# Editing a nanobody against a DUF4354 domain-containing protein

Target, a DUF4354 domain-containing protein from Pseudomonadota: MKKSYLLLYPICFLFSIAASSVPPEVIVYAKQKETGSIFSPHKFTYTKDFDVTVVNFSQGEIDLSKYCFKAMLGMKEFNVDTIDEKLASKKLKNGERLRGVVVFSSNNSDVTQANIVQLTDKCKKN

Starting nanobody, numbered sequentially along the chain: QVQLVESGGGMVQPGGSLRLSCAASGYSIQFSAMAWVRRAPGKGPEWVSTIIGSEPNTYYADSVKGRFTISRDNAKNTLYLQMNSLKPEDTALYYCARGGIRSRGYSVEDLDYWGQGTQVTVSS

All structures and binding outcomes below were predicted by computation, and none was measured.

## Design 1: I52->H/R104->Y

The edits I52->H in CDR2 and R104->Y in CDR3 left predicted affinity about level with the starting design, which remained the incumbent. Binder I52 had only grazed target I38 and D81, whereas histidine packed against D81 and hydrogen-bonded to it. Tyrosine gave up the arginine's hydrogen bond to target T47 but lay across target I38, T47, D81 and V103. A large aromatic residue therefore seemed tolerable at 104, although the two edits could have offset each other.

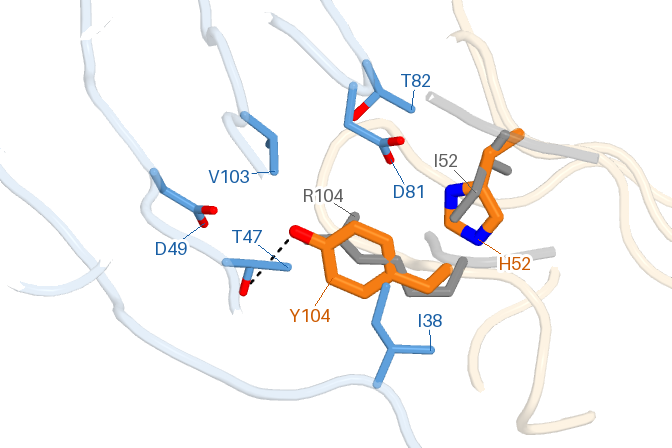
I52->H/R104->Y near target I38, T47, D81 and V103, with old side chains in gray, new ones in orange and target residues in blue. Dashes in these pictures mark polar contacts in a single prediction; the text goes by what most predictions agree on, which may be fewer bonds.

## Design 2: Q30->E/I101->N

With Q30->E in CDR1 and I101->N in CDR3, predicted affinity fell. Binder Q30 had made no stable contact, but I101 had rested against target I83, D84 and V101, its backbone hydrogen-bonded to target T82. The variant could not be placed reliably on the target. Polar asparagine probably suited this partly hydrophobic patch poorly, though the added negative charge at 30 may also have mattered.

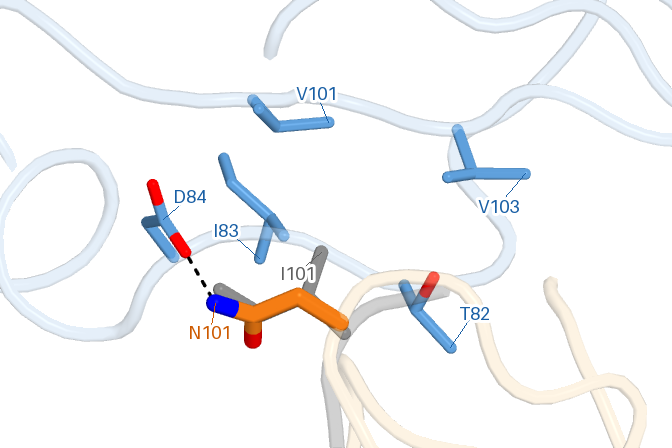
I101->N beside target T82, I83, D84 and V101.

## Design 3: I101->V

The single edit I101->V was favored by the calculation and gave a new incumbent. Valine retained the backbone hydrogen bond to target T82 and the packing against target I83, D84 and V101. Both it and binder I52 now also packed against T82, while binder R104 lost touch with target T47. Valine is branched and nonpolar like isoleucine but one carbon smaller, which may have let the loops settle closer.

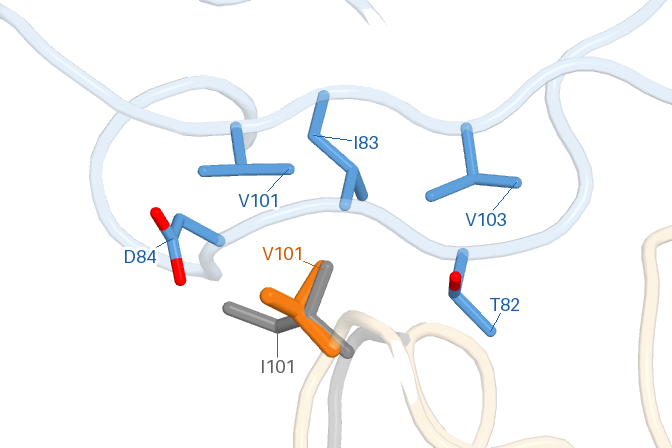
I101->V with target T82, I83, D84 and V101.

## Design 4: G53->L/R104->I

Predicted affinity fell sharply when G53->L in CDR2 was combined with R104->I. In the incumbent, G53 lay at the edge of target D81, while R104 touched target I38, formed a salt bridge with D81 and hydrogen-bonded to T82. No dependable model of the new complex emerged. Leucine may have crowded the loop, and isoleucine could not supply arginine's polar bonds, so either edit could have caused the loss.

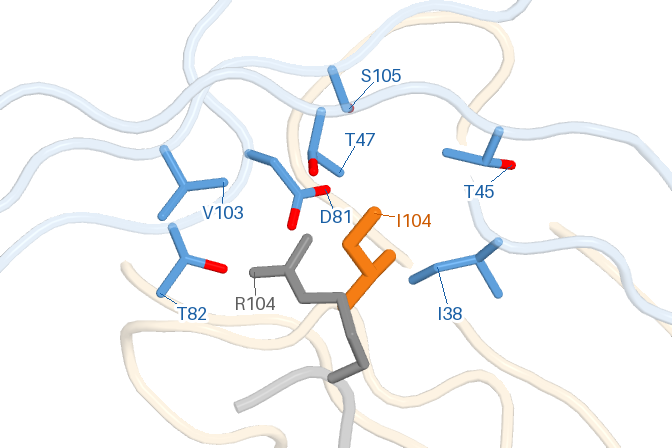
R104->I among target I38, T47, D81 and T82.

## Design 5: F31->Y

The CDR1 edit F31->Y made little difference to predicted affinity and was not retained. Either ring packed against target I83 and A88, and the main-chain hydrogen bond with I83 persisted, although packing against target E85 lapsed. The added hydroxyl found no evident partner.

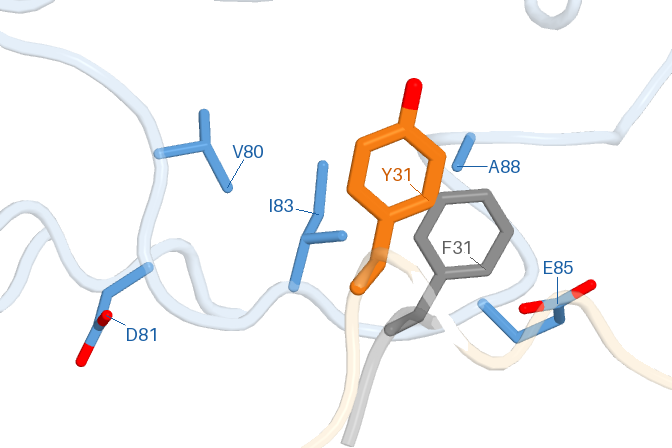
F31->Y next to target I83, E85 and A88.

## Design 6: S32->Y

Predicted affinity rose with S32->Y in CDR1, and the edit was carried forward. The small serine had scarcely reached target T82. Tyrosine extended to E85, in a target helix, packing against it and hydrogen-bonding to its backbone. The gain plausibly came from a side chain long enough to span that gap.

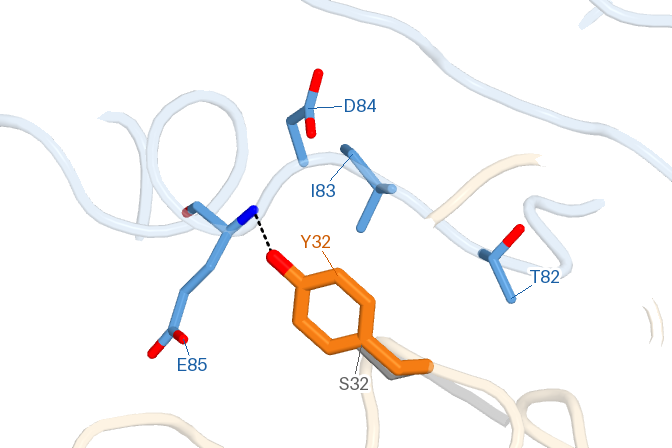
S32->Y alongside target T82, I83, D84 and E85.

## Design 7: S54->L/E55->I

The calculation favored the CDR2 pair S54->L/E55->I, and this design became the incumbent. Serine had only brushed target V80, whereas leucine packed against it and made a main-chain hydrogen bond with target D81. Binder E55 had lacked a steady partner, but isoleucine met target N79. Added nonpolar contact may have helped, as may the removal of a negative charge near D81, but the contributions were not separated.

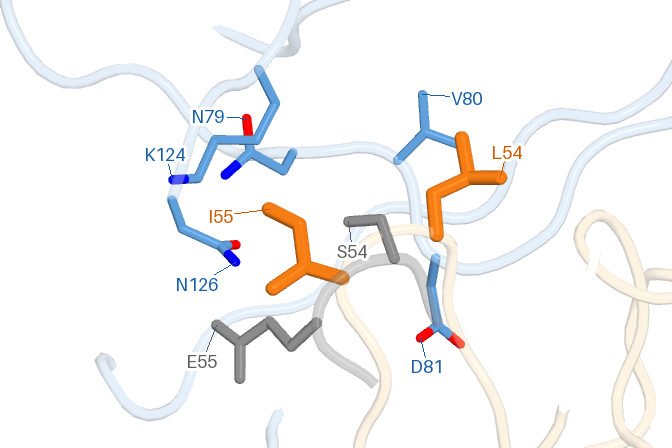
S54->L/E55->I beside target N79, V80 and D81.

## Design 8: R102->V/R104->I

Replacing both CDR3 arginines, R102->V/R104->I, was strongly disfavored by the calculation. Binder R102 had formed salt bridges with target D49 and D51 and leaned on target V101, while R104 had lain against target I38 and T47. The variant had no trustworthy placement. Short nonpolar side chains cannot pair with aspartates, so the lost salt bridges were a likely cause, although R102 was never edited alone.

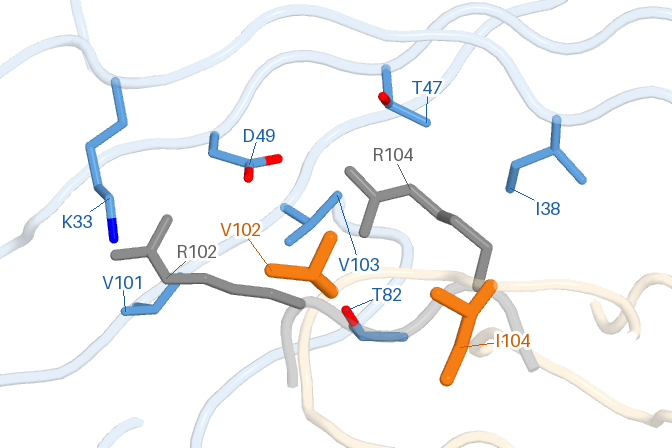
R102->V/R104->I with target I38, T47, D49 and V101.

## Design 9: Y27->F/R104->S

A large fall in predicted affinity followed Y27->F in CDR1 together with R104->S. Either ring at 27 merely skimmed target E85. Serine at 104 still touched target I38 but no longer reached T47. Elsewhere, binder Y32 lost its hold on target E85, and L54 lost its main-chain bond to target D81. Shortening residue 104 may have unsettled the other loops, though an effect of F27 could not be excluded.

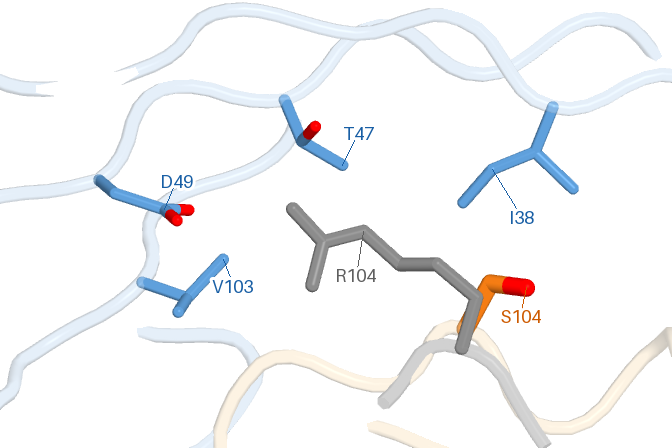
R104->S near target I38, T47, D49 and V103.

## Design 10: F31->P

With F31->P, predicted affinity fell steeply. Phenylalanine had covered target I83, E85 and A88 while its main chain bonded to that of I83, and the proline variant gave no reliable complex. Proline has no aromatic ring or backbone NH and restricts loop geometry, so it probably disturbed both kinds of contact.

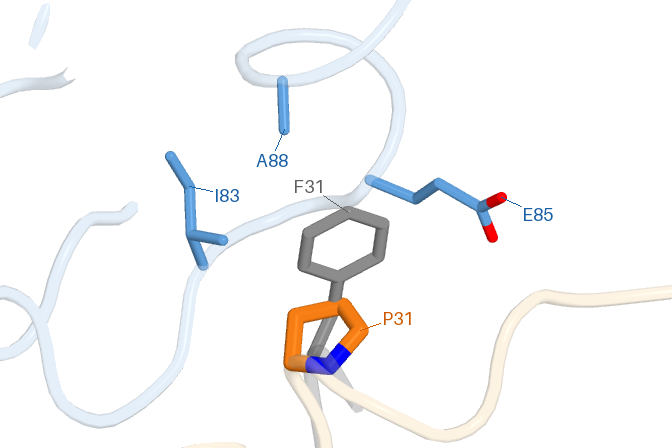
F31->P, laid onto the earlier design's pose, with target I83, E85 and A88.

## Design 11: Y27->K

Predicted affinity was essentially unchanged by Y27->K, so the incumbent stood. Lysine packed against target E85, which tyrosine had hardly touched, and binder Y59 gained contact with target S40. Despite the opposite charges, no salt bridge to E85 appeared. A flexible side chain at the rim of an interface may gain contact while contributing little.

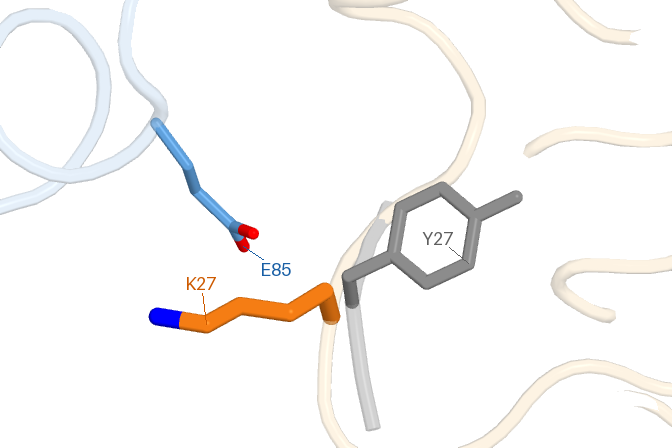
Y27->K beside target E85.

## Design 12: I52->L/P56->G

The CDR2 edits I52->L/P56->G raised predicted affinity, and both passed into the incumbent. Leucine packed against target D81 and T82 much as isoleucine had. Proline had made no lasting contact, and glycine only just reached D81. The clearer change was at binder I55, which gained packing against target V80, D81 and S105. Exchanging rigid proline for flexible glycine may have let this neighbor settle, but neither edit was tested alone.

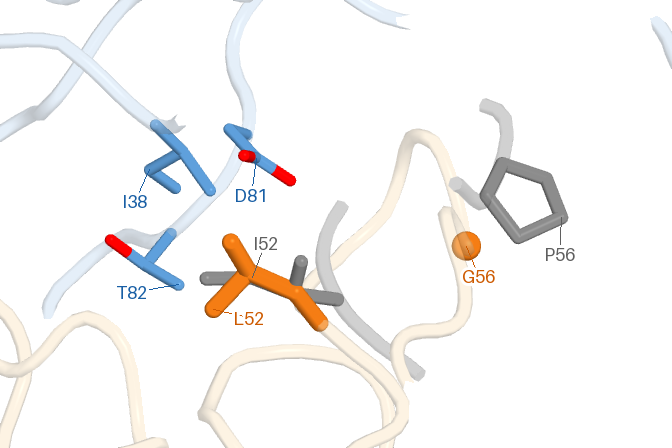
I52->L/P56->G near target I38, D81 and T82.

## Design 13: L54->S/R104->P

The calculation heavily disfavored L54->S/R104->P. Serine added hydrogen bonds to target D81, but both it and binder I55 now lacked packing against target V80. Proline kept contact with target I38 while losing the arginine's interactions with T47 and its salt bridge to D49, and it may also have distorted CDR3. The new hydrogen bonds apparently could not repay these losses.

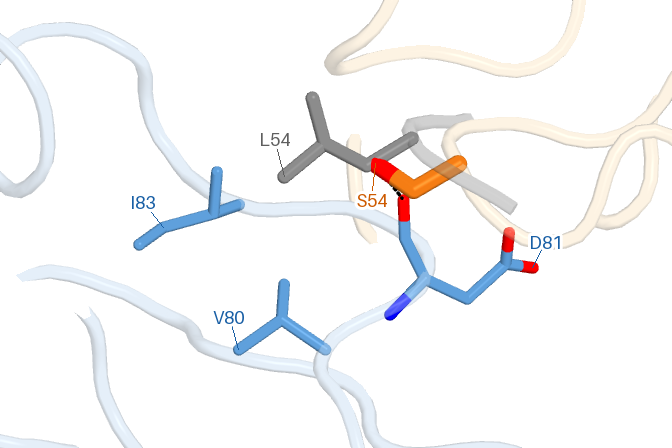
L54->S with target V80, D81 and I83.

## Design 14: G53->Q

On its own, G53->Q lowered predicted affinity greatly. Glycine had made only glancing contact with target D81 and T82, and the variant could not be positioned with confidence, so lost contacts did not explain the result. Position 53 may lack room for a side chain or need a backbone shape that favors glycine. Both readings also fit the leucine in design 4.

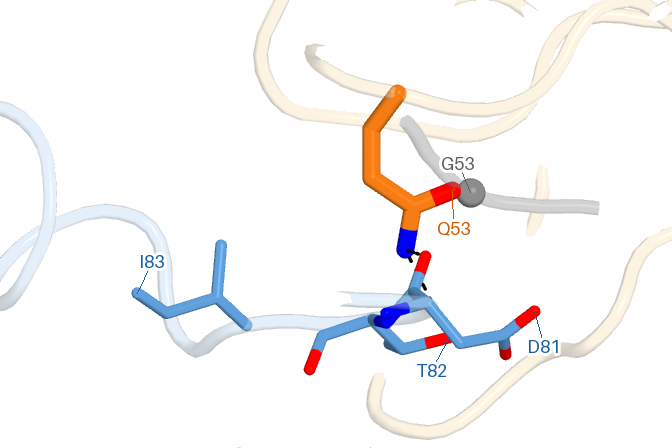
G53->Q next to target D81, T82 and I83.

## Design 15: F31->Y/L52->I

Predicted affinity rose with F31->Y/L52->I, and this design replaced the incumbent. Tyrosine preserved the main-chain bond to target I83 and the packing against I83, E85 and A88. The restored I52 touched target D81 and T82 more lightly than leucine had. Meanwhile, binder I55 gained a backbone hydrogen bond to D81, and R104 gained a salt bridge to D81 and a hydrogen bond to T82. Since F31->Y had been neutral in design 5, the benefit may have come from I52, from the pairing, or from the altered loops around them.

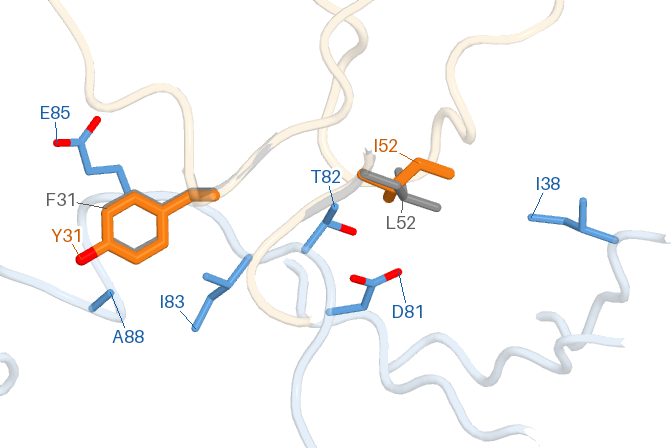
F31->Y/L52->I among target D81, T82, I83, E85 and A88.

## What the predictions favor against this target

Design 15 was the best overall, with predicted affinity far above that of the start. Its net edits were F31->Y/S32->Y/S54->L/E55->I/P56->G/I101->V.

Final sequence: QVQLVESGGGMVQPGGSLRLSCAASGYSIQYYAMAWVRRAPGKGPEWVSTIIGLIGNTYYADSVKGRFTISRDNAKNTLYLQMNSLKPEDTALYYCARGGVRSRGYSVEDLDYWGQGTQVTVSS

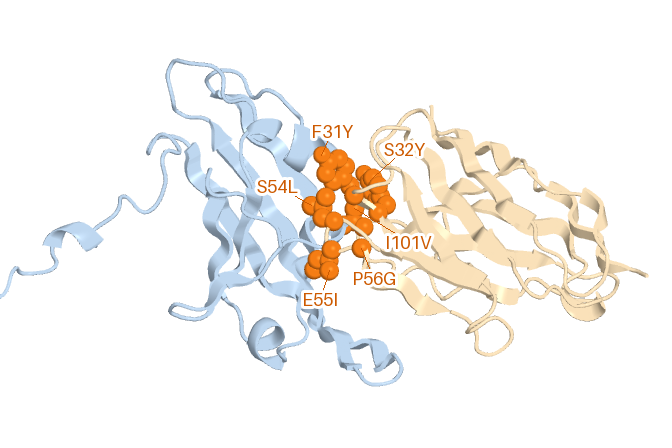
The whole final complex, with the target in pale blue, the binder in pale orange and side chains that differ from the start as orange spheres.

The predictions favored a binder that met target D81, T82 and I83 with backbone hydrogen bonds and packed side chains around them. In CDR1, this meant an aromatic residue at 31 and tyrosine at 32, against the target helix bearing E85 and A88. In CDR2, it meant nonpolar residues at 54 and 55 over target V80, flanked by glycines at 53 and 56.

In CDR3, the calculation preferred compact, nonpolar valine at 101. The best design kept R102 opposite target D49 and D51 and R104 near target I38 and D81, although tyrosine at 104 was tolerated in one pairing. Binder Y59 and Y106 also packed against target I38 but were never varied.

The predictions argued most directly against proline at 31 and a bulky residue at 53. With less certainty, because the edits came in pairs, they also disfavored asparagine at 101, loss of the charge at 102, and isoleucine, serine or proline at 104.